# Shaping a minibinder for a tunicamycin resistance protein

The target is a tunicamycin resistance protein from Alphaproteobacteria: MIIWLNGPFGAGKTTLAQRLCKRRPDLLLFDPEEIGFIVKSMVPPAPSGDYQDLPLWRGMTAAALIELRKHYRQDIVVPMTLVRPDYLNEILGDLTGRGEPILHIFLTVDEQVLRERIEHQTMSPDPTRNERIRDWRLAQVDRCVAARDIMPEGTRFLDSGRDTPEALANTVLSWLGGMVSGSSQ

The starting design is an 88-residue helical minibinder: MSKVERLKEIFDMAKNKGALLALVFLYIFVKNTGNDGLYDFVREKLIKFREENKDKELSAEERASKFLEILQSEDNMKIMEKYLKASE

The predicted pose of the binder on its target:
């Protein structure tokens, strides 16, 4: 199974992924942002500056997940903001076409709470780079918040502005138990 | 299989599945070890590689292959193996 944790930057995707892997050490963490860093080192940047616009990044993300699931039985947690429906369908479509179960979760949070979380984030020890990342993420807030209205059918929503990371993890683990191991008891 | 043996299998993957996919698997493996020293070492090497090779006319697969060769140098392999053994 692929557990895709989607939602705006600052929605708490990474925190939730870490909690899930701590509760279930058998889960494999797959971070497509690391693939973005690799791709940036290997090809010219997209005109937009967003590596999601690069076919290579979308292709490598799908290919890596397919190979992992083909050779390993581990369920995979994927914390990634991916709000373009066409890109999401491109990556997940290859997986679902192979019969891979996907739990797609979208974390919702109030816009003002997101902006405050992003303003207080540190993503790099370099202050100049950290400010640049923060500014880029703030510019994405409206688009990422609005994306909840265009997510695929079957997407499950969690309010990360209300619930604690532990409560969110409990809900996700309950859903996983009902989807896969719930049939076996 | 030891973590060192698994690292070597990832480098061998470049022959059959391509260097770029092998590099992605390397990052997945390194990240999932939880070894921050190993992660920082690999990431620092990639940052340096990107800067030193930004002006070269290489494909993405050629860049990935060249970077994996750098990591497989005797000195770099000794460093990575030391990190992996310390975490076992």
């Amino acid at each position: 199974m692929i557990i895709w944790l989607n939602g705006p930057f600052g929605a708490g995707k990474t925190t939730l992924a870490q909690r899930l892997c701590k509760r279930r050490p058998d889960l494999l963490l797959f971070d497509p942002e690391e693939i973005g860093f690799i791709v940036k080192s290997m090809v010219p940047p997209a005109p937009s500056g967003d590596y999601q616009d690069l076919p290579l990044w979308r292709g490598m993300t799908a290919a890596a997940l397919i190979e992992l699931r083909k050779h390993y039985r581990q369920d995979i947690v994927v914390p990634m903001t991916l709000v373009r429906p066409d890109y999401l369908n491109e990556i997940l479509g290859d997986l679902t076409g192979r019969g891979e179960p996907i739990l797609h979760i979208f974390l919702t949070v109030d816009e003002q709470v997101l902006r405050e979380r992003i303003e207080h984030q540190t993503m790099s020890p370099d202050p100049t780079r950290n400010e640049r990342i923060r500014d880029w993420r703030l510019a994405q807030v409206d688009r990422c918040v609005a994306a909840r209205d265009i997510m695929p059918e079957g997407t499950r929503f969690l309010d990360s502005g209300r619930d604690t990371p532990e409560a969110l993890a409990n809900t996700v683990l309950s859903w996983l138990g009902g989807m896969v191991s719930g049939s076996s008891q | 299989m030891s973590k060192v043996e698994r690292l070597k299998e990832i480098f061998d993957m470049a022959k059959n599945k391509g260097a770029l996919l092998a590099l992605v698997f390397l990052y997945i493996f390194v990240k999932n070890t939880g070894n921050d020293g190993l992660y920082d070492f690999v990431r620092e090497k990639l940052i340096k590689f990107r800067e030193e090779n930004k002006d070269k006319e290489l494909s993405a697969e050629e860049r990935a292959s060249k970077f994996l060769e750098i990591l497989q140098s005797e000195d770099n392999m000794k460093i990575m193996e030391k990190y992996l053994k310390a975490s076992e």

The site spans two helical stretches of the target and nearby loops. One stretch presents hydrophobic Phe37, Ile38 and Met42 alongside acidic Glu34; the other presents Met60, Ala64 and Leu68 alongside acidic Glu67. The binder's second helix touches both, its third lies against the Phe37 stretch, and its first and fourth reach Glu67 and Met42, respectively.

All structures and binding changes here are computed, not measured in the lab. Each candidate modifies the current lead, the best design so far.

## 1. What does Leu21Met/Arg63Lys do?

Binder Leu21 rests against target Met60, Ala64 and Glu67, while Arg63 touches target Met42. Computed binding goes up, and both substitutions carry forward.

Met21 contacts target Met60, Ala63 and Ala64, and Lys63 stays on Met42. Flexible methionine may fit this nonpolar patch better, though either substitution could be responsible.

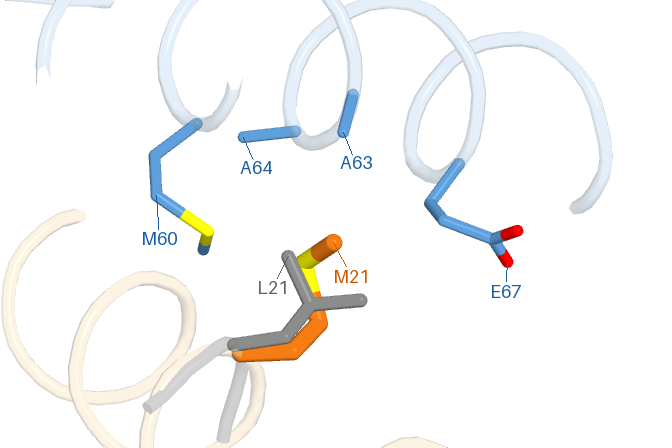
Leu21Met, with the old side chain gray, the new one orange, and target Met60, Ala63, Ala64 and Glu67 blue. Each close-up shows one of several predicted models, with close polar atoms joined by dashes; a bond that most other predictions lack is treated as absent in the text.

## 2. How does Lys17Arg fare?

Binder Lys17 lies against target Glu67 and forms a salt bridge with it. With arginine, predicted binding is weaker than the current lead's.

Arg17 keeps the bridge and adds a hydrogen bond to target His71, but loses the close packing against Glu67. Fit may matter here as well as charge.

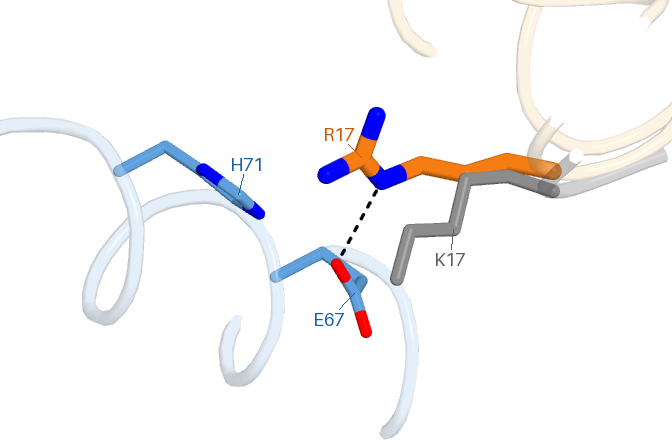
Lys17Arg beside target Glu67 and His71.

## 3. What happens with Arg50Gln?

Binder Arg50 touches target Lys40 and Ser41, hydrogen-bonding to the Lys40 backbone. The candidate comes out behind in the prediction.

Gln50 keeps only the Ser41 contact. One possible cost is that its polar amide sheds some water without finding a hydrogen-bond partner.

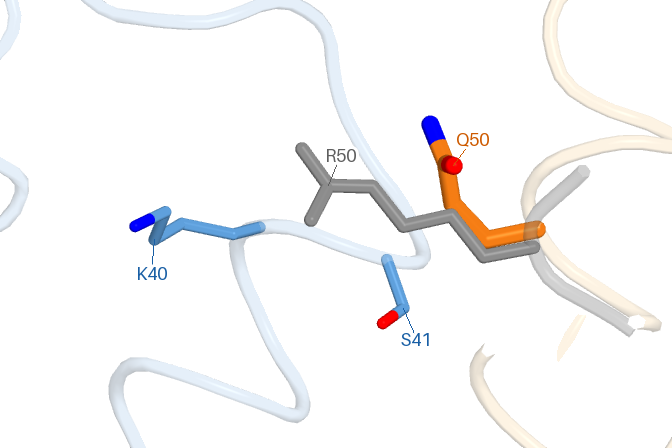
Arg50Gln beside target Lys40 and Ser41.

## 4. What comes of Tyr27Glu/Phe49Leu?

Binder Tyr27 meets target Glu34 and Ile38, and Phe49 touches target Met42. The modelled interface deteriorates.

Glu27 still reaches Ile38 but puts a negative charge near Glu34, while Leu49 makes no lasting contact with the target. Repulsion and lost packing are both plausible causes.

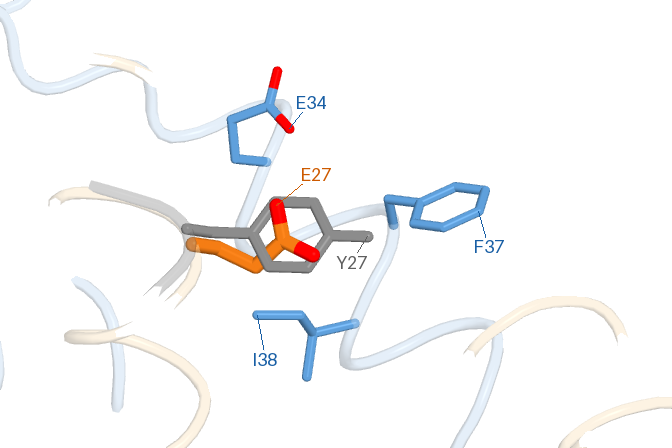
Tyr27Glu with target Glu34, Phe37 and Ile38.

## 5. Does Leu23Ile make a difference?

Binder Leu23 sits against target Ile38. Computed binding is essentially unchanged, so the current lead stays.

Ile23 touches the same residue, suggesting that this contact accepts either of these equally sized hydrophobic side chains.

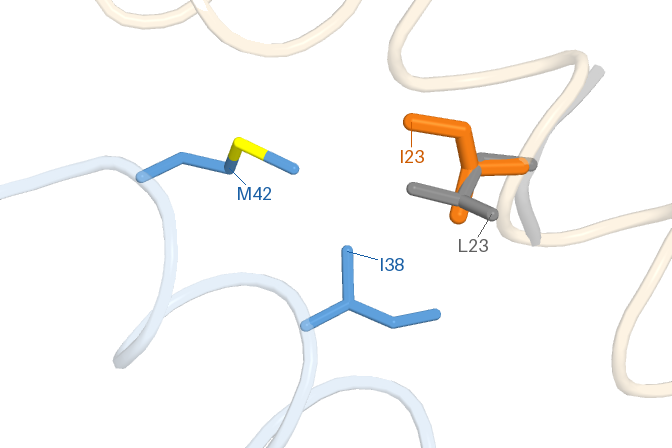
Leu23Ile near target Ile38 and Met42.

## 6. How does Phe25Tyr/Arg50His compare?

Binder Phe25 contacts target Glu67 and Leu68, while Arg50 meets target Lys40 and Ser41. Predicted binding is far weaker.

Tyr25 loses Leu68, His50 keeps only Ser41, and binder Met21 loses target Met60. A hydroxyl may be unwelcome near nonpolar Leu68, but its effect cannot be separated from the histidine's.

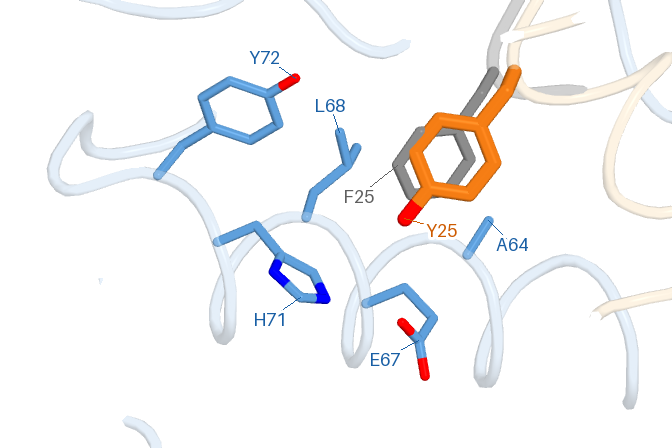
Phe25Tyr among target Ala64, Glu67, Leu68, His71 and Tyr72.

## 7. What does Met21Trp do?

Binder Met21 covers target Met60, Ala63 and Ala64. Computed binding goes down sharply.

Trp21 touches both alanines but loses Met60, and binder contacts with target loop residues Leu28 and Leu29 thin out. The bulky, rigid ring probably disturbs how the whole helix sits.

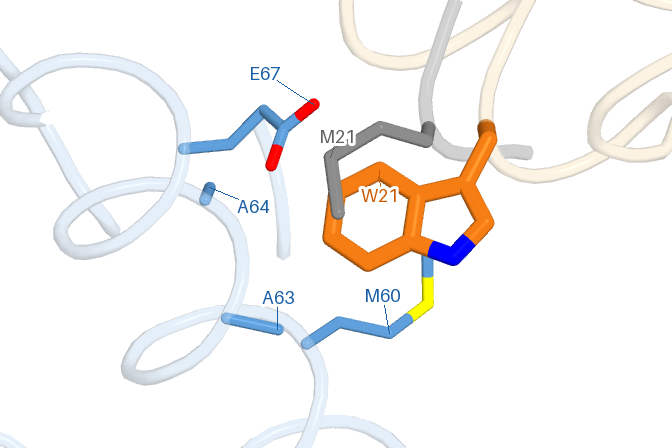
Met21Trp with target Met60, Ala63, Ala64 and Glu67.

## 8. What happens with Tyr27Phe?

This substitution removes the hydroxyl from binder Tyr27, which touches target Glu34 and Ile38. The candidate is predicted to bind more tightly and becomes the current lead.

Phe27 keeps both contacts and adds target Phe37. A wholly nonpolar ring likely suits the hydrophobic surface formed by Phe37 and Ile38.

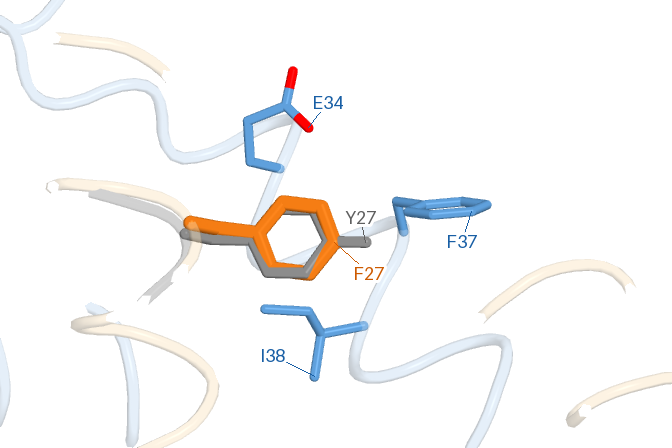
Tyr27Phe with target Glu34, Phe37 and Ile38.

## 9. How does Lys17His/Arg50Asn fare?

Binder Lys17 pairs with target Glu67, and Arg50 contacts target Lys40 and Ser41. This candidate comes out behind in the prediction.

His17 only grazes target Glu67 and His71, while Asn50 retains just Ser41. Histidine is shorter than lysine and usually neutral, so the missing salt bridge is a likely contributor, though asparagine may also carry a cost.

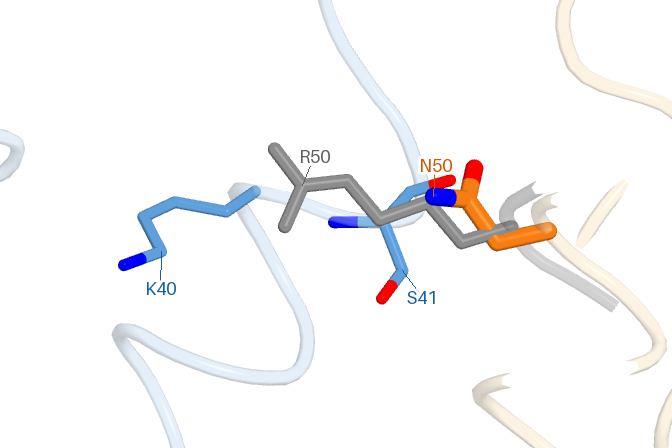
Arg50Asn beside target Lys40 and Ser41.

## 10. What comes of Lys17Glu?

This reverses the charge of the binder residue paired with target Glu67. The candidate is predicted to bind more weakly.

The salt bridge gives way to two neighboring negative charges, which probably repel each other.

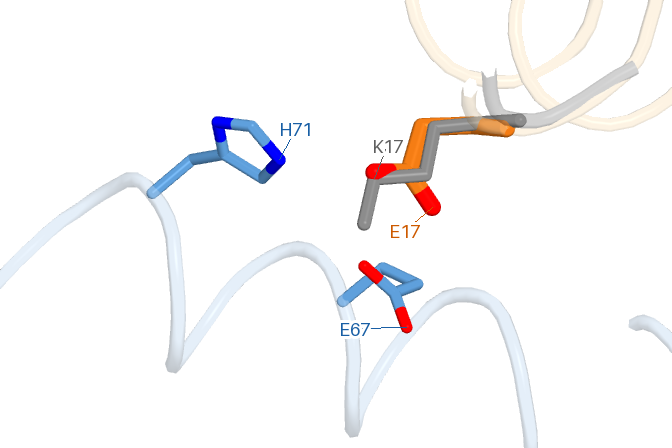
Lys17Glu beside target Glu67 and His71.

## 11. Does Met21Ile/Ile28Met make a difference?

Binder Met21 lies on target Met60, Ala63 and Ala64; binder Ile28 touches target Leu28 and Phe30. Computed binding goes down.

Ile21 loses Met60, as tryptophan did, and Met28 trades target Leu28 for Leu68. Isoleucine, branched close to the backbone, may lack the reach for Met60, but either substitution could explain the decline.

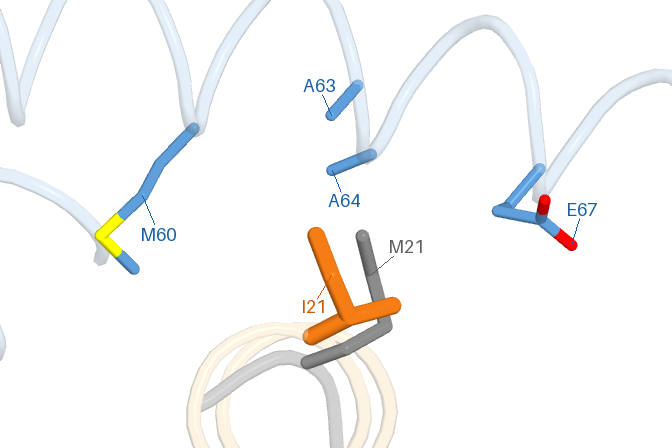
Met21Ile with target Met60, Ala63, Ala64 and Glu67.

## 12. What does Asn32Ile do?

Binder Asn32 touches target Leu28 and Leu29 and hydrogen-bonds to the Leu29 backbone. The modelled interface deteriorates.

Ile32 contacts only Leu28. Its side chain cannot form the hydrogen bond, which likely explains the loss: even between hydrophobic residues, exposed backbone can call for a polar partner.

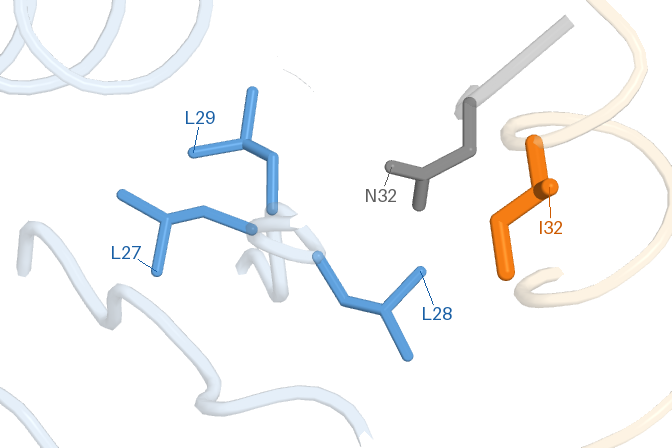
Asn32Ile near target Leu27, Leu28 and Leu29.

## 13. How does Tyr39His compare?

Binder Tyr39 leans on target Glu34 and hydrogen-bonds to it. Predicted binding is stronger, making this candidate the current lead.

His39 keeps both interactions, while binder Arg50 gains hydrogen bonds to target Ser41 and the Phe37 backbone. The smaller ring may let the third helix settle differently, but its own contacts do not explain the gain.

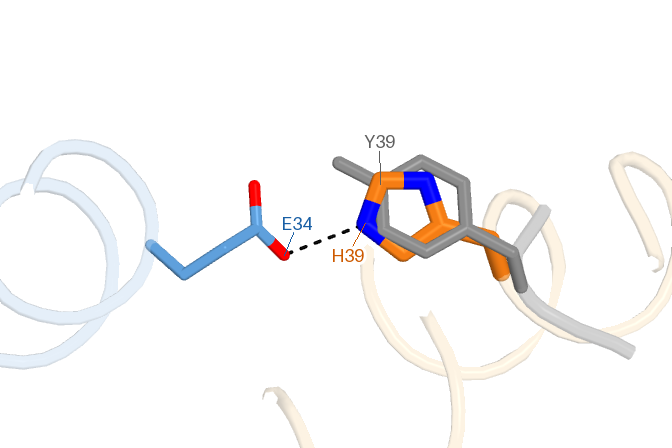
Tyr39His beside target Glu34.

## 14. What happens with Leu23Phe/Arg50Glu?

Binder Leu23 touches target Ile38, and Arg50 engages target Phe37, Lys40 and Ser41. The candidate comes out far behind in the prediction.

Phe23 adds target Met42, but Glu50 only touches Ser41, without hydrogen bonds. Binder Leu46 loses Ile38, and binder Arg43 loses a salt bridge to target Glu34. The larger ring, the new acid or both may displace the third helix.

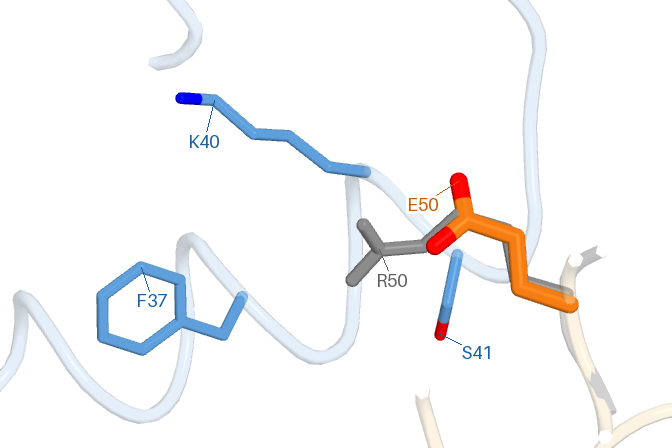
Arg50Glu with target Phe37, Lys40 and Ser41.

## 15. What comes of Arg50Ala?

Binder Arg50 touches target Lys40 and hydrogen-bonds to Ser41 and the Phe37 backbone. With alanine, computed binding holds about level, and the current lead stays.

Ala50 simply touches Ser41, so arginine's hydrogen bonds appear dispensable in this design. The earlier losses may owe more to the polar replacements, or their accompanying substitutions, than to removing arginine.

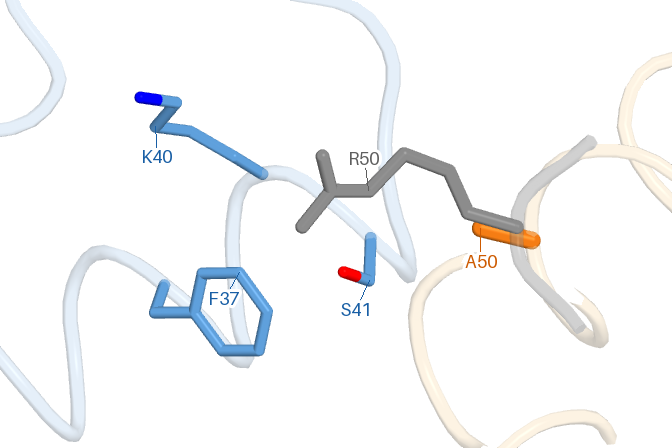
Arg50Ala with target Phe37, Lys40 and Ser41.

## What does this target want from a binder?

The best design carries Leu21Met/Tyr27Phe/Tyr39His/Arg63Lys: MSKVERLKEIFDMAKNKGALMALVFLFIFVKNTGNDGLHDFVREKLIKFREENKDKELSAEEKASKFLEILQSEDNMKIMEKYLKASE

Its predicted binding is far stronger than the starting design's, and its interface is modelled with confidence.

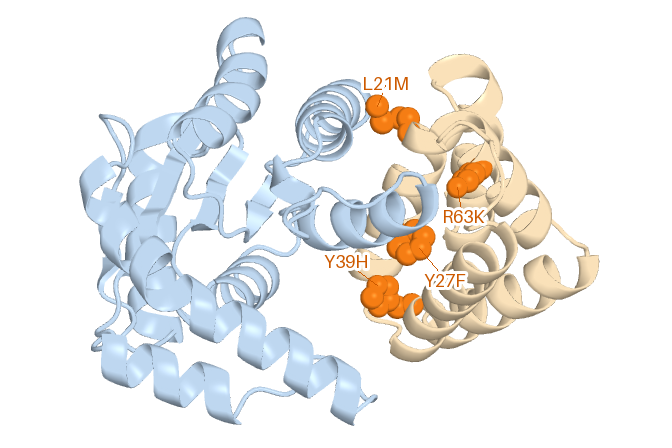
The final complex, with the target pale blue, the binder pale orange and the substituted side chains as orange spheres.

The predictions favor a hydrophobic face on the binder's second helix: phenylalanine at 27 against target Phe37 and Ile38, a flexible methionine at 21 reaching target Met60, and leucine or isoleucine at 23. Binder Phe25 and Ile28 extend that face but are never varied alone. Binder Leu20, Val24, Leu46 and Ile47 add packing whose importance is untested.

Around this core, they favor lysine at 17 for target Glu67, asparagine at 32 for the target Leu29 backbone, and histidine at 39 for target Glu34. Position 50 accepts arginine or alanine.

They disfavor tryptophan at 21, arginine or glutamate at 17, isoleucine at 32 and glutamine at 50. Paired substitutions suggest, less firmly, avoiding an acid at 27, a hydroxyl at 25, a large ring at 23 and other short polar side chains at 50.